User: The target is the bacterial toxin HigB-2: MHFIETSVFTRRIVELLSDDEYRELQAYLFNFPDAGKLIPGSGGLRKLRWSIAGTGRRGGVRVIYYWVVQQDIILFLFAFRKNERADLTPEQIRALRQVVEKEYP

The starting nanobody is: DVQLVESGGGLVQPGGSLRLSCAASGFTISSYNMGWFRQAPGKEREFIGAINGKTGGTFYAVSVKGRFTISRDNSKNTLYLQMNSLRPEDTAVYYCAAMSFDNTPDLEEIDYWGQGTLVTVSS

Computed backbone of the complex, before any changes:
Amino acid sequence: MHFIETSVFTRRIVELLSDDEYRELQAYLFNFPDAGKLIPGSGGLRKLRWSIAGTGRRGGVRVIYYWVVQQDIILFLFAFRKNERADLTPEQIRALRQVVEKEYP
Amino acid sequence: DVQLVESGGGLVQPGGSLRLSCAASGFTISSYNMGWFRQAPGKEREFIGAINGKTGGTFYAVSVKGRFTISRDNSKNTLYLQMNSLRPEDTAVYYCAAMSFDNTPDLEEIDYWGQGTLVTVSS
Repeated sequence: MHFIETSVFTRRIVELLSDDEYRELQAYLFNFPDAGKLIPGSGGLRKLRWSIAGTGRRGGVRVIYYWVVQQDIILFLFAFRKNERADLTPEQIRALRQVVEKEYP
Repeated sequence: DVQLVESGGGLVQPGGSLRLSCAASGFTISSYNMGWFRQAPGKEREFIGAINGKTGGTFYAVSVKGRFTISRDNSKNTLYLQMNSLRPEDTAVYYCAAMSFDNTPDLEEIDYWGQGTLVTVSS
């Protein structure tokens, strides 16, 4: 399995998770690539709710990704904190879908 | 009727081993991602590992990695947790859990819980 990051994801994830925590997220998705819930109408984007068990002081992290099943690739698109008010808008979903379509038409 | 029944808990010495079982009824365990959680006295319930229902691939939390092994027997509809090199900090009630394939190991996302089995690690 290969993990590919957008530049915006790379900048956000270093703000949200330590290196060890990010490796743990990757290890989970290696074995559970379909763990993120499909975002309706997105063409296959998934939202993963990543909370480290037993660490109740940290807000959970939300990870938007696409799983390229045939190539066994996880494309990390975006990440944000649980207590950010905005879920993704339809416009933001469309923008992320366009990134996927450019890379995997 | 969906039911998860854990068994095999008990008292064990530090460095010892114990095998937990989780018998499922009312659903097929290979149709779910199955997981183990534990709750020590005065602490929140924590995720310790899971097995992918489709692939059999496993994940372990850092606190148990290398010491605990999750397995299953689909013909018996039973999930197992082999615990080796046990430490006093492993003392907890251990819970079996079923998660839909598109769920996370978040306590709020668990479809079914077992009743728990107590493991005590002390000299």

Expert: All structures and effects on binding discussed here are computed, not measured, and may be mistaken.

User: What do Asn33Met and Thr58Gln do in the binder?

Expert: Asn33 in CDR1 rests against target Phe32, and Thr58 in CDR2 makes a backbone hydrogen bond to target Asn31. The pair is predicted to destabilize the complex severely. No reliable pose emerges, perhaps because longer side chains crowd this target loop. The starting design remains the reference, the base for each mutant until one improves on it.

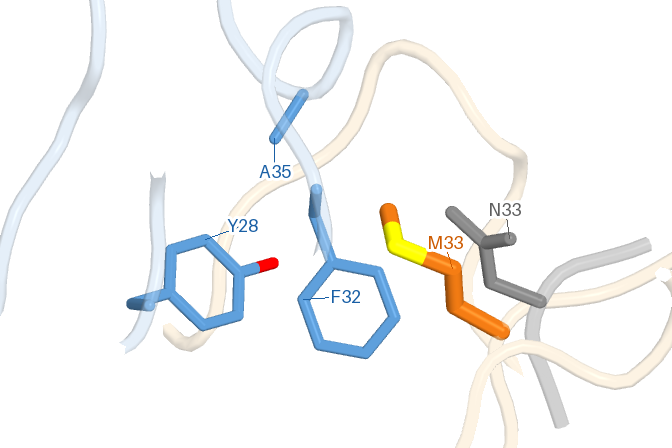
Asn33Met near target Tyr28, Phe32 and Ala35, with the old side chain gray, the new one orange and target residues blue. Each close-up shows one of several predicted models, with close polar atoms joined by dashes; some don't hold up in repeat predictions, and the text doesn't count them.

User: What about Asn52Gln with Pro105Asp?

Expert: Asn52 in CDR2 hydrogen-bonds to the target's Asn31 backbone and touches its Phe32; Pro105 in CDR3 lies against target Tyr28. This mutant is expected to be a far weaker binder. Its placement is uncertain, but glutamine may overreach the hydrogen bond, and aspartate puts charge beside an aromatic ring.

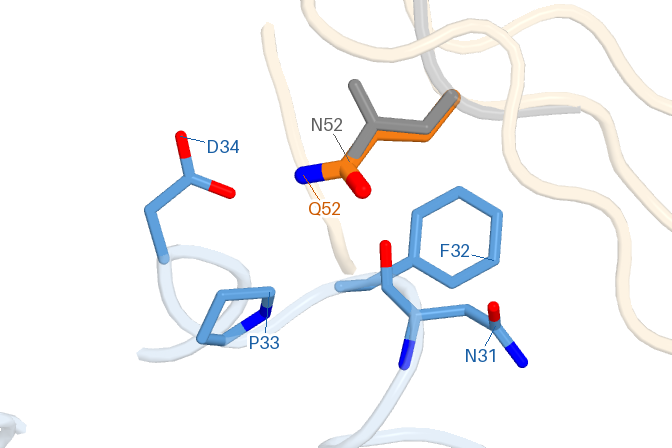
Asn52Gln overlaid on the reference pose, near target Asn31, Phe32 and Asp34.

User: And Ala50Ser with Phe59Trp?

Expert: Both sit in CDR2 and touch target Phe32, with Phe59 also covering target helix residues Glu24, Ala27 and Tyr28. The substitutions are predicted to be very damaging, leaving no dependable pose. This patch may accept neither added polarity nor a larger ring.

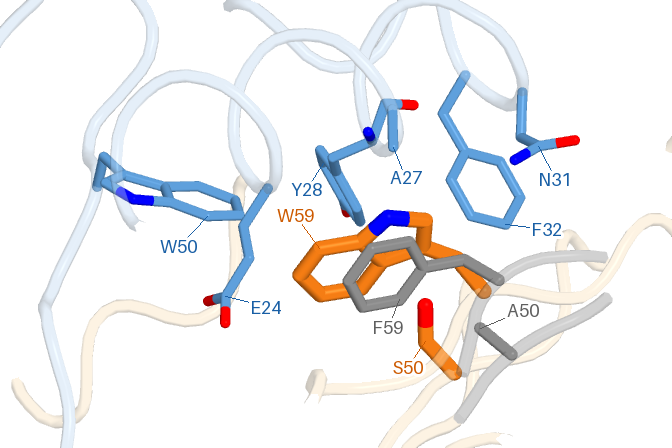
Phe59Trp and Ala50Ser with target Glu24, Ala27, Tyr28 and Phe32.

User: How do Met99Phe and Phe101Arg fare?

Expert: In CDR3, Met99 has no steady target contact, and Phe101 only grazes target Asp34 and Ala35. Together the changes are predicted to improve binding greatly, and this becomes the reference. Phe99 just brushes target Tyr28, while Arg101 keeps the same faint contacts.

Elsewhere, binder Phe37 and Phe47 engage target Ala53, and binder Asp102 gains a backbone hydrogen bond to target Lys37. Binder Phe47, Thr104 and Glu109 lose contacts with target Tyr28, Leu48 and Lys37, respectively. The benefit may come from a reseated interface, and neither substitution can be credited alone.

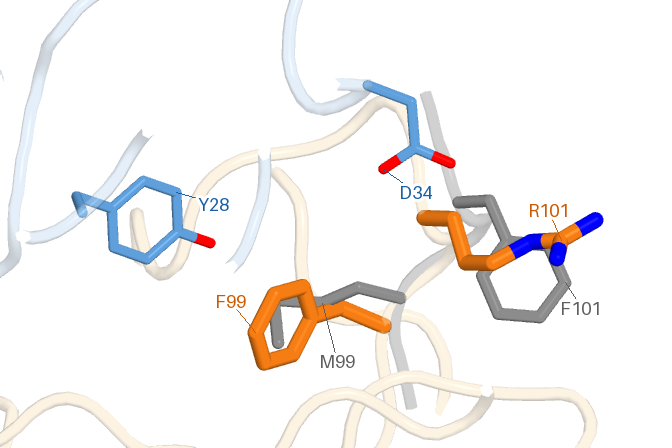
Phe101Arg and Met99Phe with target Tyr28 and Asp34.

User: What happens with Ala50Leu and Leu107Tyr?

Expert: Ala50 meets target Phe32, and Leu107 in CDR3 meets target Ala53. The pair is predicted to impair binding sharply. No trustworthy pose results; both residues grow, so crowding is plausible.

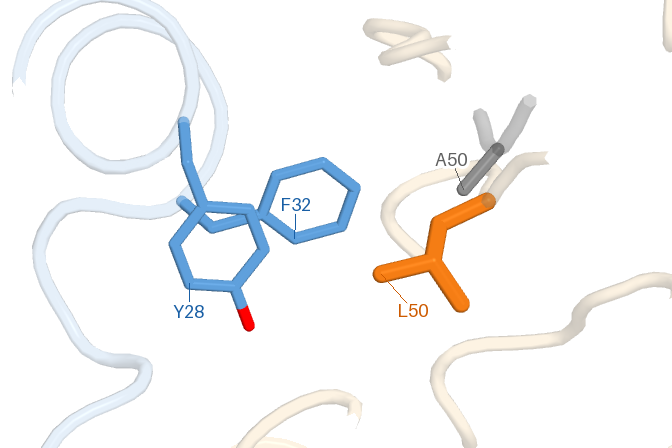
Ala50Leu beside target Tyr28 and Phe32.

User: And Pro105Trp with Asp106Leu?

Expert: Pro105 touches the target's Tyr28 and Ile52 and bonds backbone to backbone with its Ala53; Asp106 touches target Ser51. A much weaker binder is expected, with no settled pose. Tryptophan may not fit proline's space, and leucine removes a charge near a polar stretch of the target.

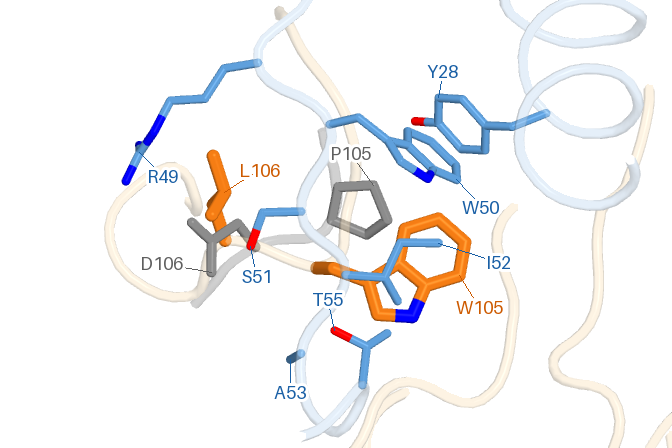
Pro105Trp and Asp106Leu overlaid on the reference pose, near target Tyr28, Ser51, Ile52 and Ala53.

User: What about Thr55Asp and Asn103Met?

Expert: Thr55 in CDR2 skims target Asn31, while Asn103 in CDR3 hydrogen-bonds to target Lys37. These are predicted to destabilize the complex greatly. Methionine cannot replace the amide's bonding, but without a reliable pose the cause stays open.

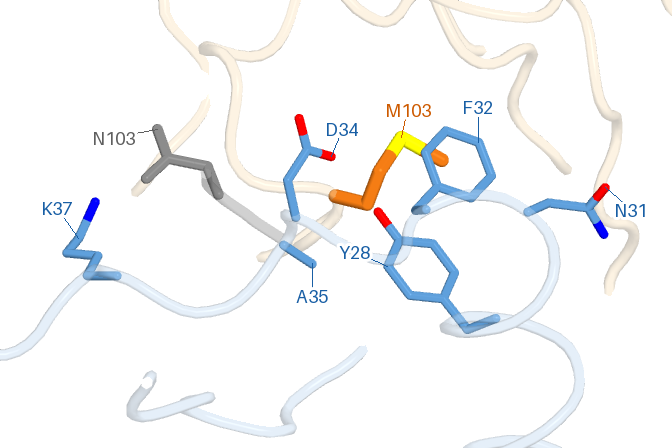
Asn103Met overlaid on the reference pose, near target Asp34, Ala35 and Lys37.

User: How about Phe59Tyr with Pro105Asn?

Expert: Phe59 spans the target's helix, Phe32 and Ile52, and Pro105 contacts target Tyr28, Ile52 and Ala53. The combination is predicted to be highly damaging. Tyr59 gains a hydrogen bond to target Glu24, and both new residues touch target Trp50, but position 105 loses its former partners. Binder Phe37 and Phe47 also release target Ala53. New hydrogen bonds apparently cannot repay the lost fit.

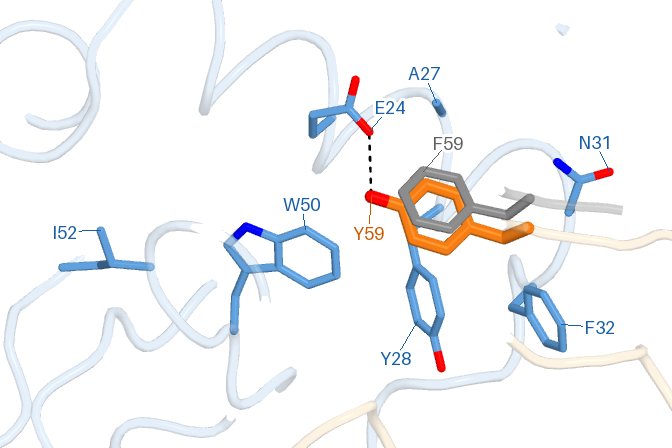
Phe59Tyr among target Glu24, Tyr28, Phe32 and Trp50.

User: What do Asn103Gly and Thr104Ser do?

Expert: Asn103 hydrogen-bonds to target Lys37, and Thr104 to the backbone of target Ser51. The pair is predicted to be advantageous and joins the reference. Gly103 makes only glancing contacts, while Ser104 bonds to the backbone of target Arg49. The binder framework trades target Ala53 for the helix, with Phe47 on target Tyr28 and Val62 on target Glu24. Smaller residues may let CDR3 settle against the target strand.

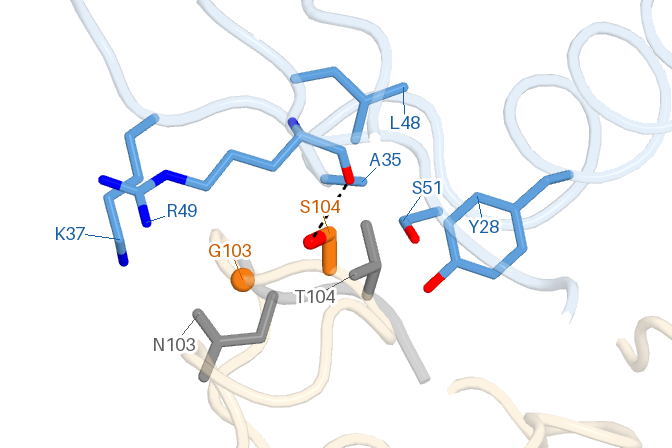
Thr104Ser and Asn103Gly with target Lys37, Arg49 and Ser51.

User: And Thr58Tyr with Asp102Phe?

Expert: Thr58 bonds through its backbone to target Asn31, and Asp102 forms a salt bridge with target Lys37. This mutant is expected to be a weaker binder. Tyr58 keeps the backbone bond, whereas Phe102 lies against target Asp34, so the lost charge pair is the likelier cause.

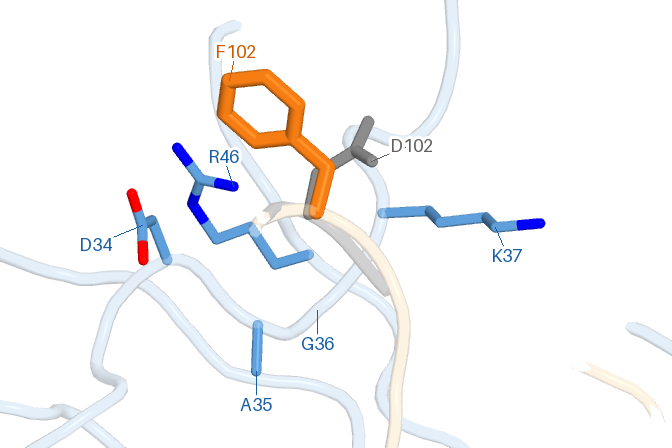
Asp102Phe near target Asp34 and Lys37.

User: What about Asn52Ile and Gly103Ile?

Expert: Asn52 engages target Asn31 and Phe32; Gly103 lightly brushes target Tyr28, Ala35 and Lys37. The changes are predicted to impair binding severely, and no clear pose remains. Isoleucine's side chain cannot hydrogen-bond at 52 and may be too bulky at 103.

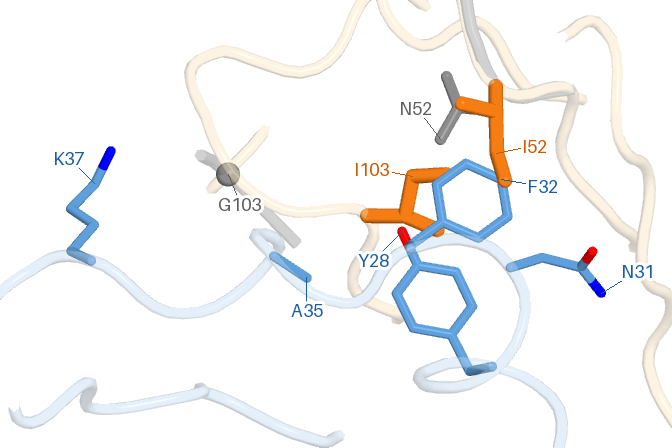
Asn52Ile and Gly103Ile overlaid on the reference pose, near target Asn31, Phe32 and Lys37.

User: How does Asn52Tyr with Gly57Ser fare?

Expert: Asn52 holds the backbone of target Asn31, and Gly57 in CDR2 grazes target Asn31 and Phe32. Strong destabilization of the complex is predicted. The pose is unresolved, but tyrosine probably cannot reproduce asparagine's short-range bond.

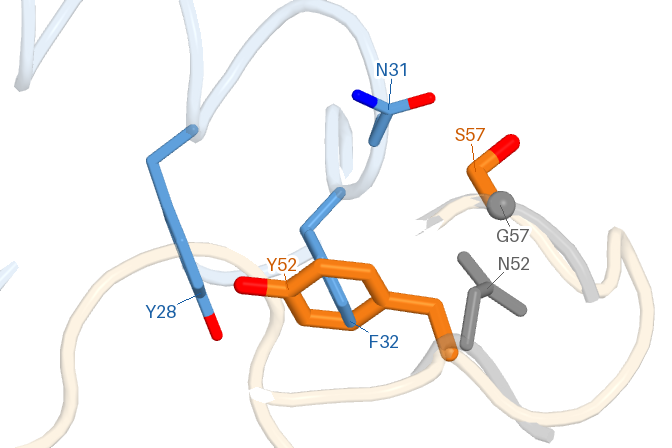
Asn52Tyr and Gly57Ser overlaid on the reference pose, near target Tyr28, Asn31 and Phe32.

User: And Asp102Ser with Pro105Ser?

Expert: Asp102 pairs with target Lys37, and Pro105 nestles against target Tyr28 and Trp50. These substitutions are predicted to be very damaging. Both serines make only faint contacts, and binder Phe47, Val62 and Ser104 lose interactions too, although binder Glu109 picks up target Lys37. Serine seems to replace neither the charge nor the nonpolar ring.

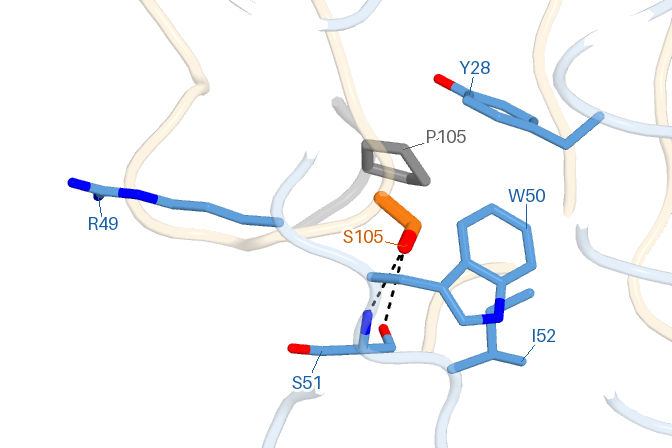
Pro105Ser with target Tyr28, Arg49 and Trp50.

User: What about Pro105Met and Asp106Ile?

Expert: Pro105 touches target Tyr28 and Trp50, and Asp106 lies along target Arg49. A far weaker binder is expected. Met105 reaches target Tyr28 and Phe32, and Ile106 still meets target Arg49, but binder Asp102 loses its salt bridge and the framework's hold on the helix loosens. Hydrophobicity alone seems insufficient; proline may also shape the loop.

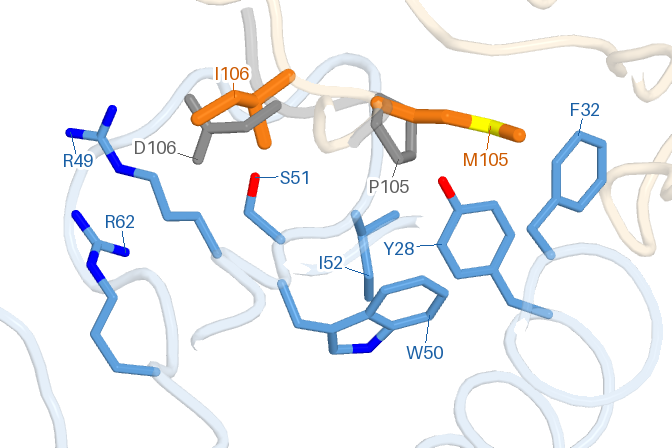
Pro105Met and Asp106Ile with target Tyr28, Phe32, Arg49 and Trp50.

User: What happens with Gly57Ile and Phe59Tyr?

Expert: Gly57 skims target Asn31 and Phe32, while Phe59 covers the target's helix and Trp50. The pair is predicted to impair binding greatly, with no credible pose. Isoleucine may crowd the target loop, and since both Tyr59 mutants fare badly, the added hydroxyl is also suspect.

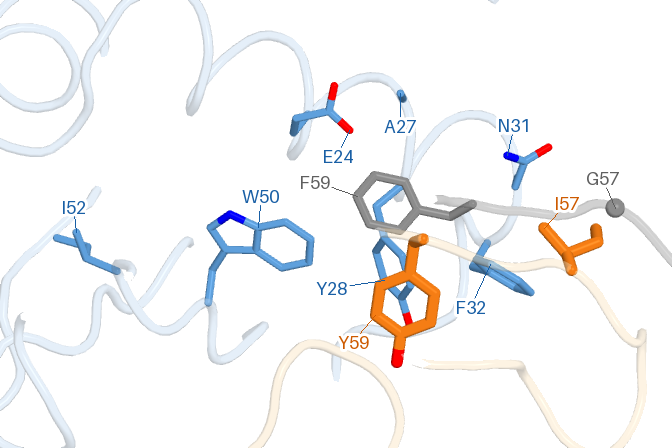
Phe59Tyr and Gly57Ile with target Glu24, Tyr28, Asn31 and Trp50.

User: And Gly57Ser with Leu107Pro?

Expert: Gly57 has only those light contacts, and Leu107 now has no steady partner. This mutant is predicted to stabilize the complex and becomes the reference. Ser57 rests against target Asn31. Pro107 makes no lasting contact but may stiffen CDR3, as binder Asp102 adds a backbone bond to target Lys37 and Ser104 packs against target Arg49. The result also points to Asn52Tyr as the problem in the earlier Ser57 mutant.

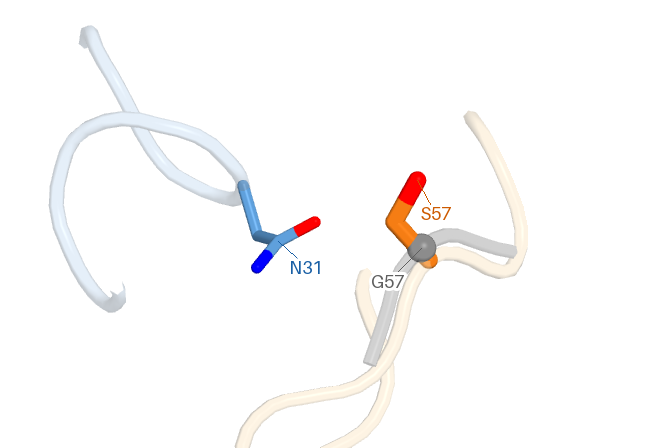
Gly57Ser beside target Asn31.

User: How about Phe99Ile and Ser104Thr?

Expert: Phe99 brushes target Tyr28, and Ser104 touches target Arg49 and bonds to its backbone. The pair is predicted to be damaging. Thr104 keeps those interactions and adds target Leu48, but Ile99 has no steady contact, and hydrogen bonds from binder Asp102 and Asp106 to target Lys37 and Ser51 disappear. Either branched residue could be shifting the loop.

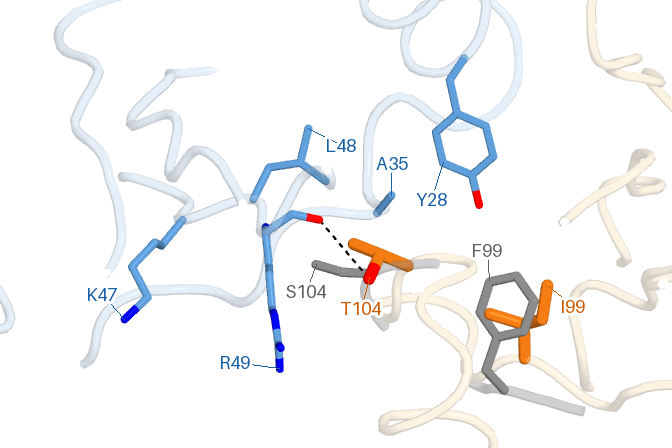
Ser104Thr and Phe99Ile with target Tyr28, Leu48 and Arg49.

User: What do Phe99Leu and Ser104Gly do?

Expert: The starting contacts are again target Tyr28 and Arg49. This mutant is expected to bind more weakly. Leu99 still grazes target Tyr28, but Gly104 loses the bond to the strand. Binder Asp102 loses its salt bridge, while Asp106 swaps its bond to target Ser51 for a salt bridge with target Arg62. The serine hydroxyl may help anchor CDR3.

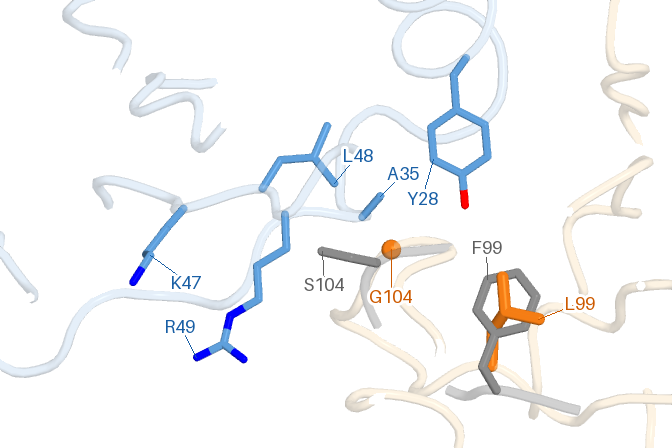
Ser104Gly and Phe99Leu with target Tyr28, Ala35, Leu48 and Arg49.

User: And Asn52Asp with Phe99Val?

Expert: Asn52 bonds to the target's Asn31 backbone and touches its Phe32; Phe99 skims target Tyr28. The substitutions are predicted to destabilize the complex severely. Asp52 stays against target Phe32 but loses the hydrogen bond and sits near target Asp34, suggesting charge repulsion. Val99 has no steady contact and may contribute.

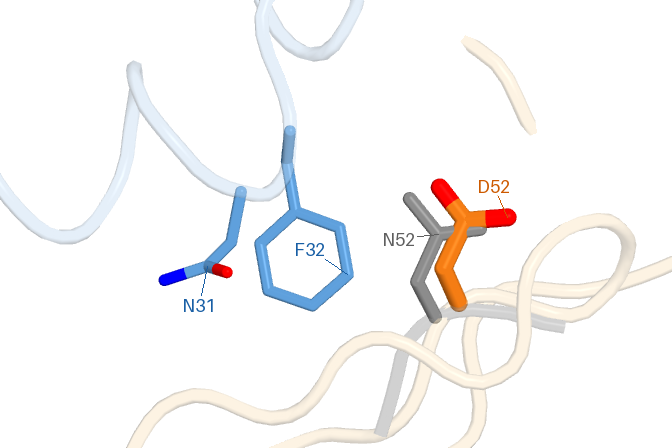
Asn52Asp beside target Asn31 and Phe32.

User: Which design comes out best overall?

Expert: The one carrying Gly57Ser, Met99Phe, Phe101Arg, Asn103Gly, Thr104Ser and Leu107Pro, which has a confidently modelled interface and is expected to be a much stronger binder than the start: DVQLVESGGGLVQPGGSLRLSCAASGFTISSYNMGWFRQAPGKEREFIGAINGKTGSTFYAVSVKGRFTISRDNSKNTLYLQMNSLRPEDTAVYYCAAFSRDGSPDPEEIDYWGQGTLVTVSS

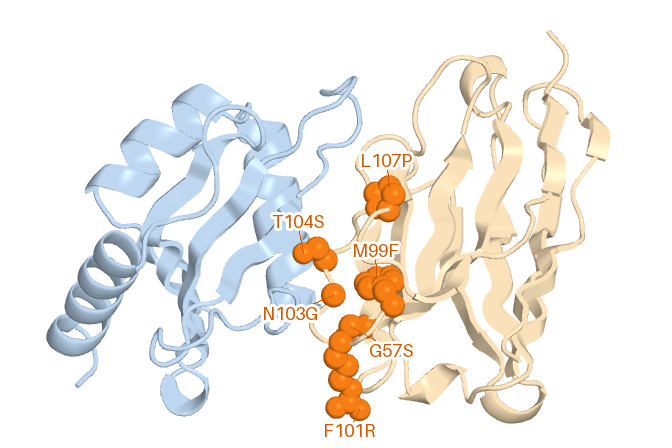
The final complex, with the target pale blue, the binder pale orange and side chains that differ from the start as orange spheres.

User: What does this target want from a binder?

Expert: Since substitutions come in pairs, individual preferences are inferred. Around target Tyr28, Phe32 and Trp50, the predictions favor closely fitted nonpolar binder residues: Phe47, small Ala50, Phe59 and rigid Pro105. At target Asn31, they favor a neutral amide at binder position 52, supported by a small Ser57 and the Thr58 backbone.

The target's basic residues suit an acidic CDR3, with Asp102 pairing with target Lys37, Glu108 with target Arg49 and Lys82, and Glu109 with target Arg49. Binder Ser104 and Asp106 add hydrogen bonds to target Arg49 and Ser51. Binder Phe99, Arg101, Gly103 and Pro107 make little contact and may help through loop shape.

The predictions disfavor bulkier residues around target Phe32, negative charge near target Asp34, and replacing binder Asn52, Phe59, Asp102 or Pro105.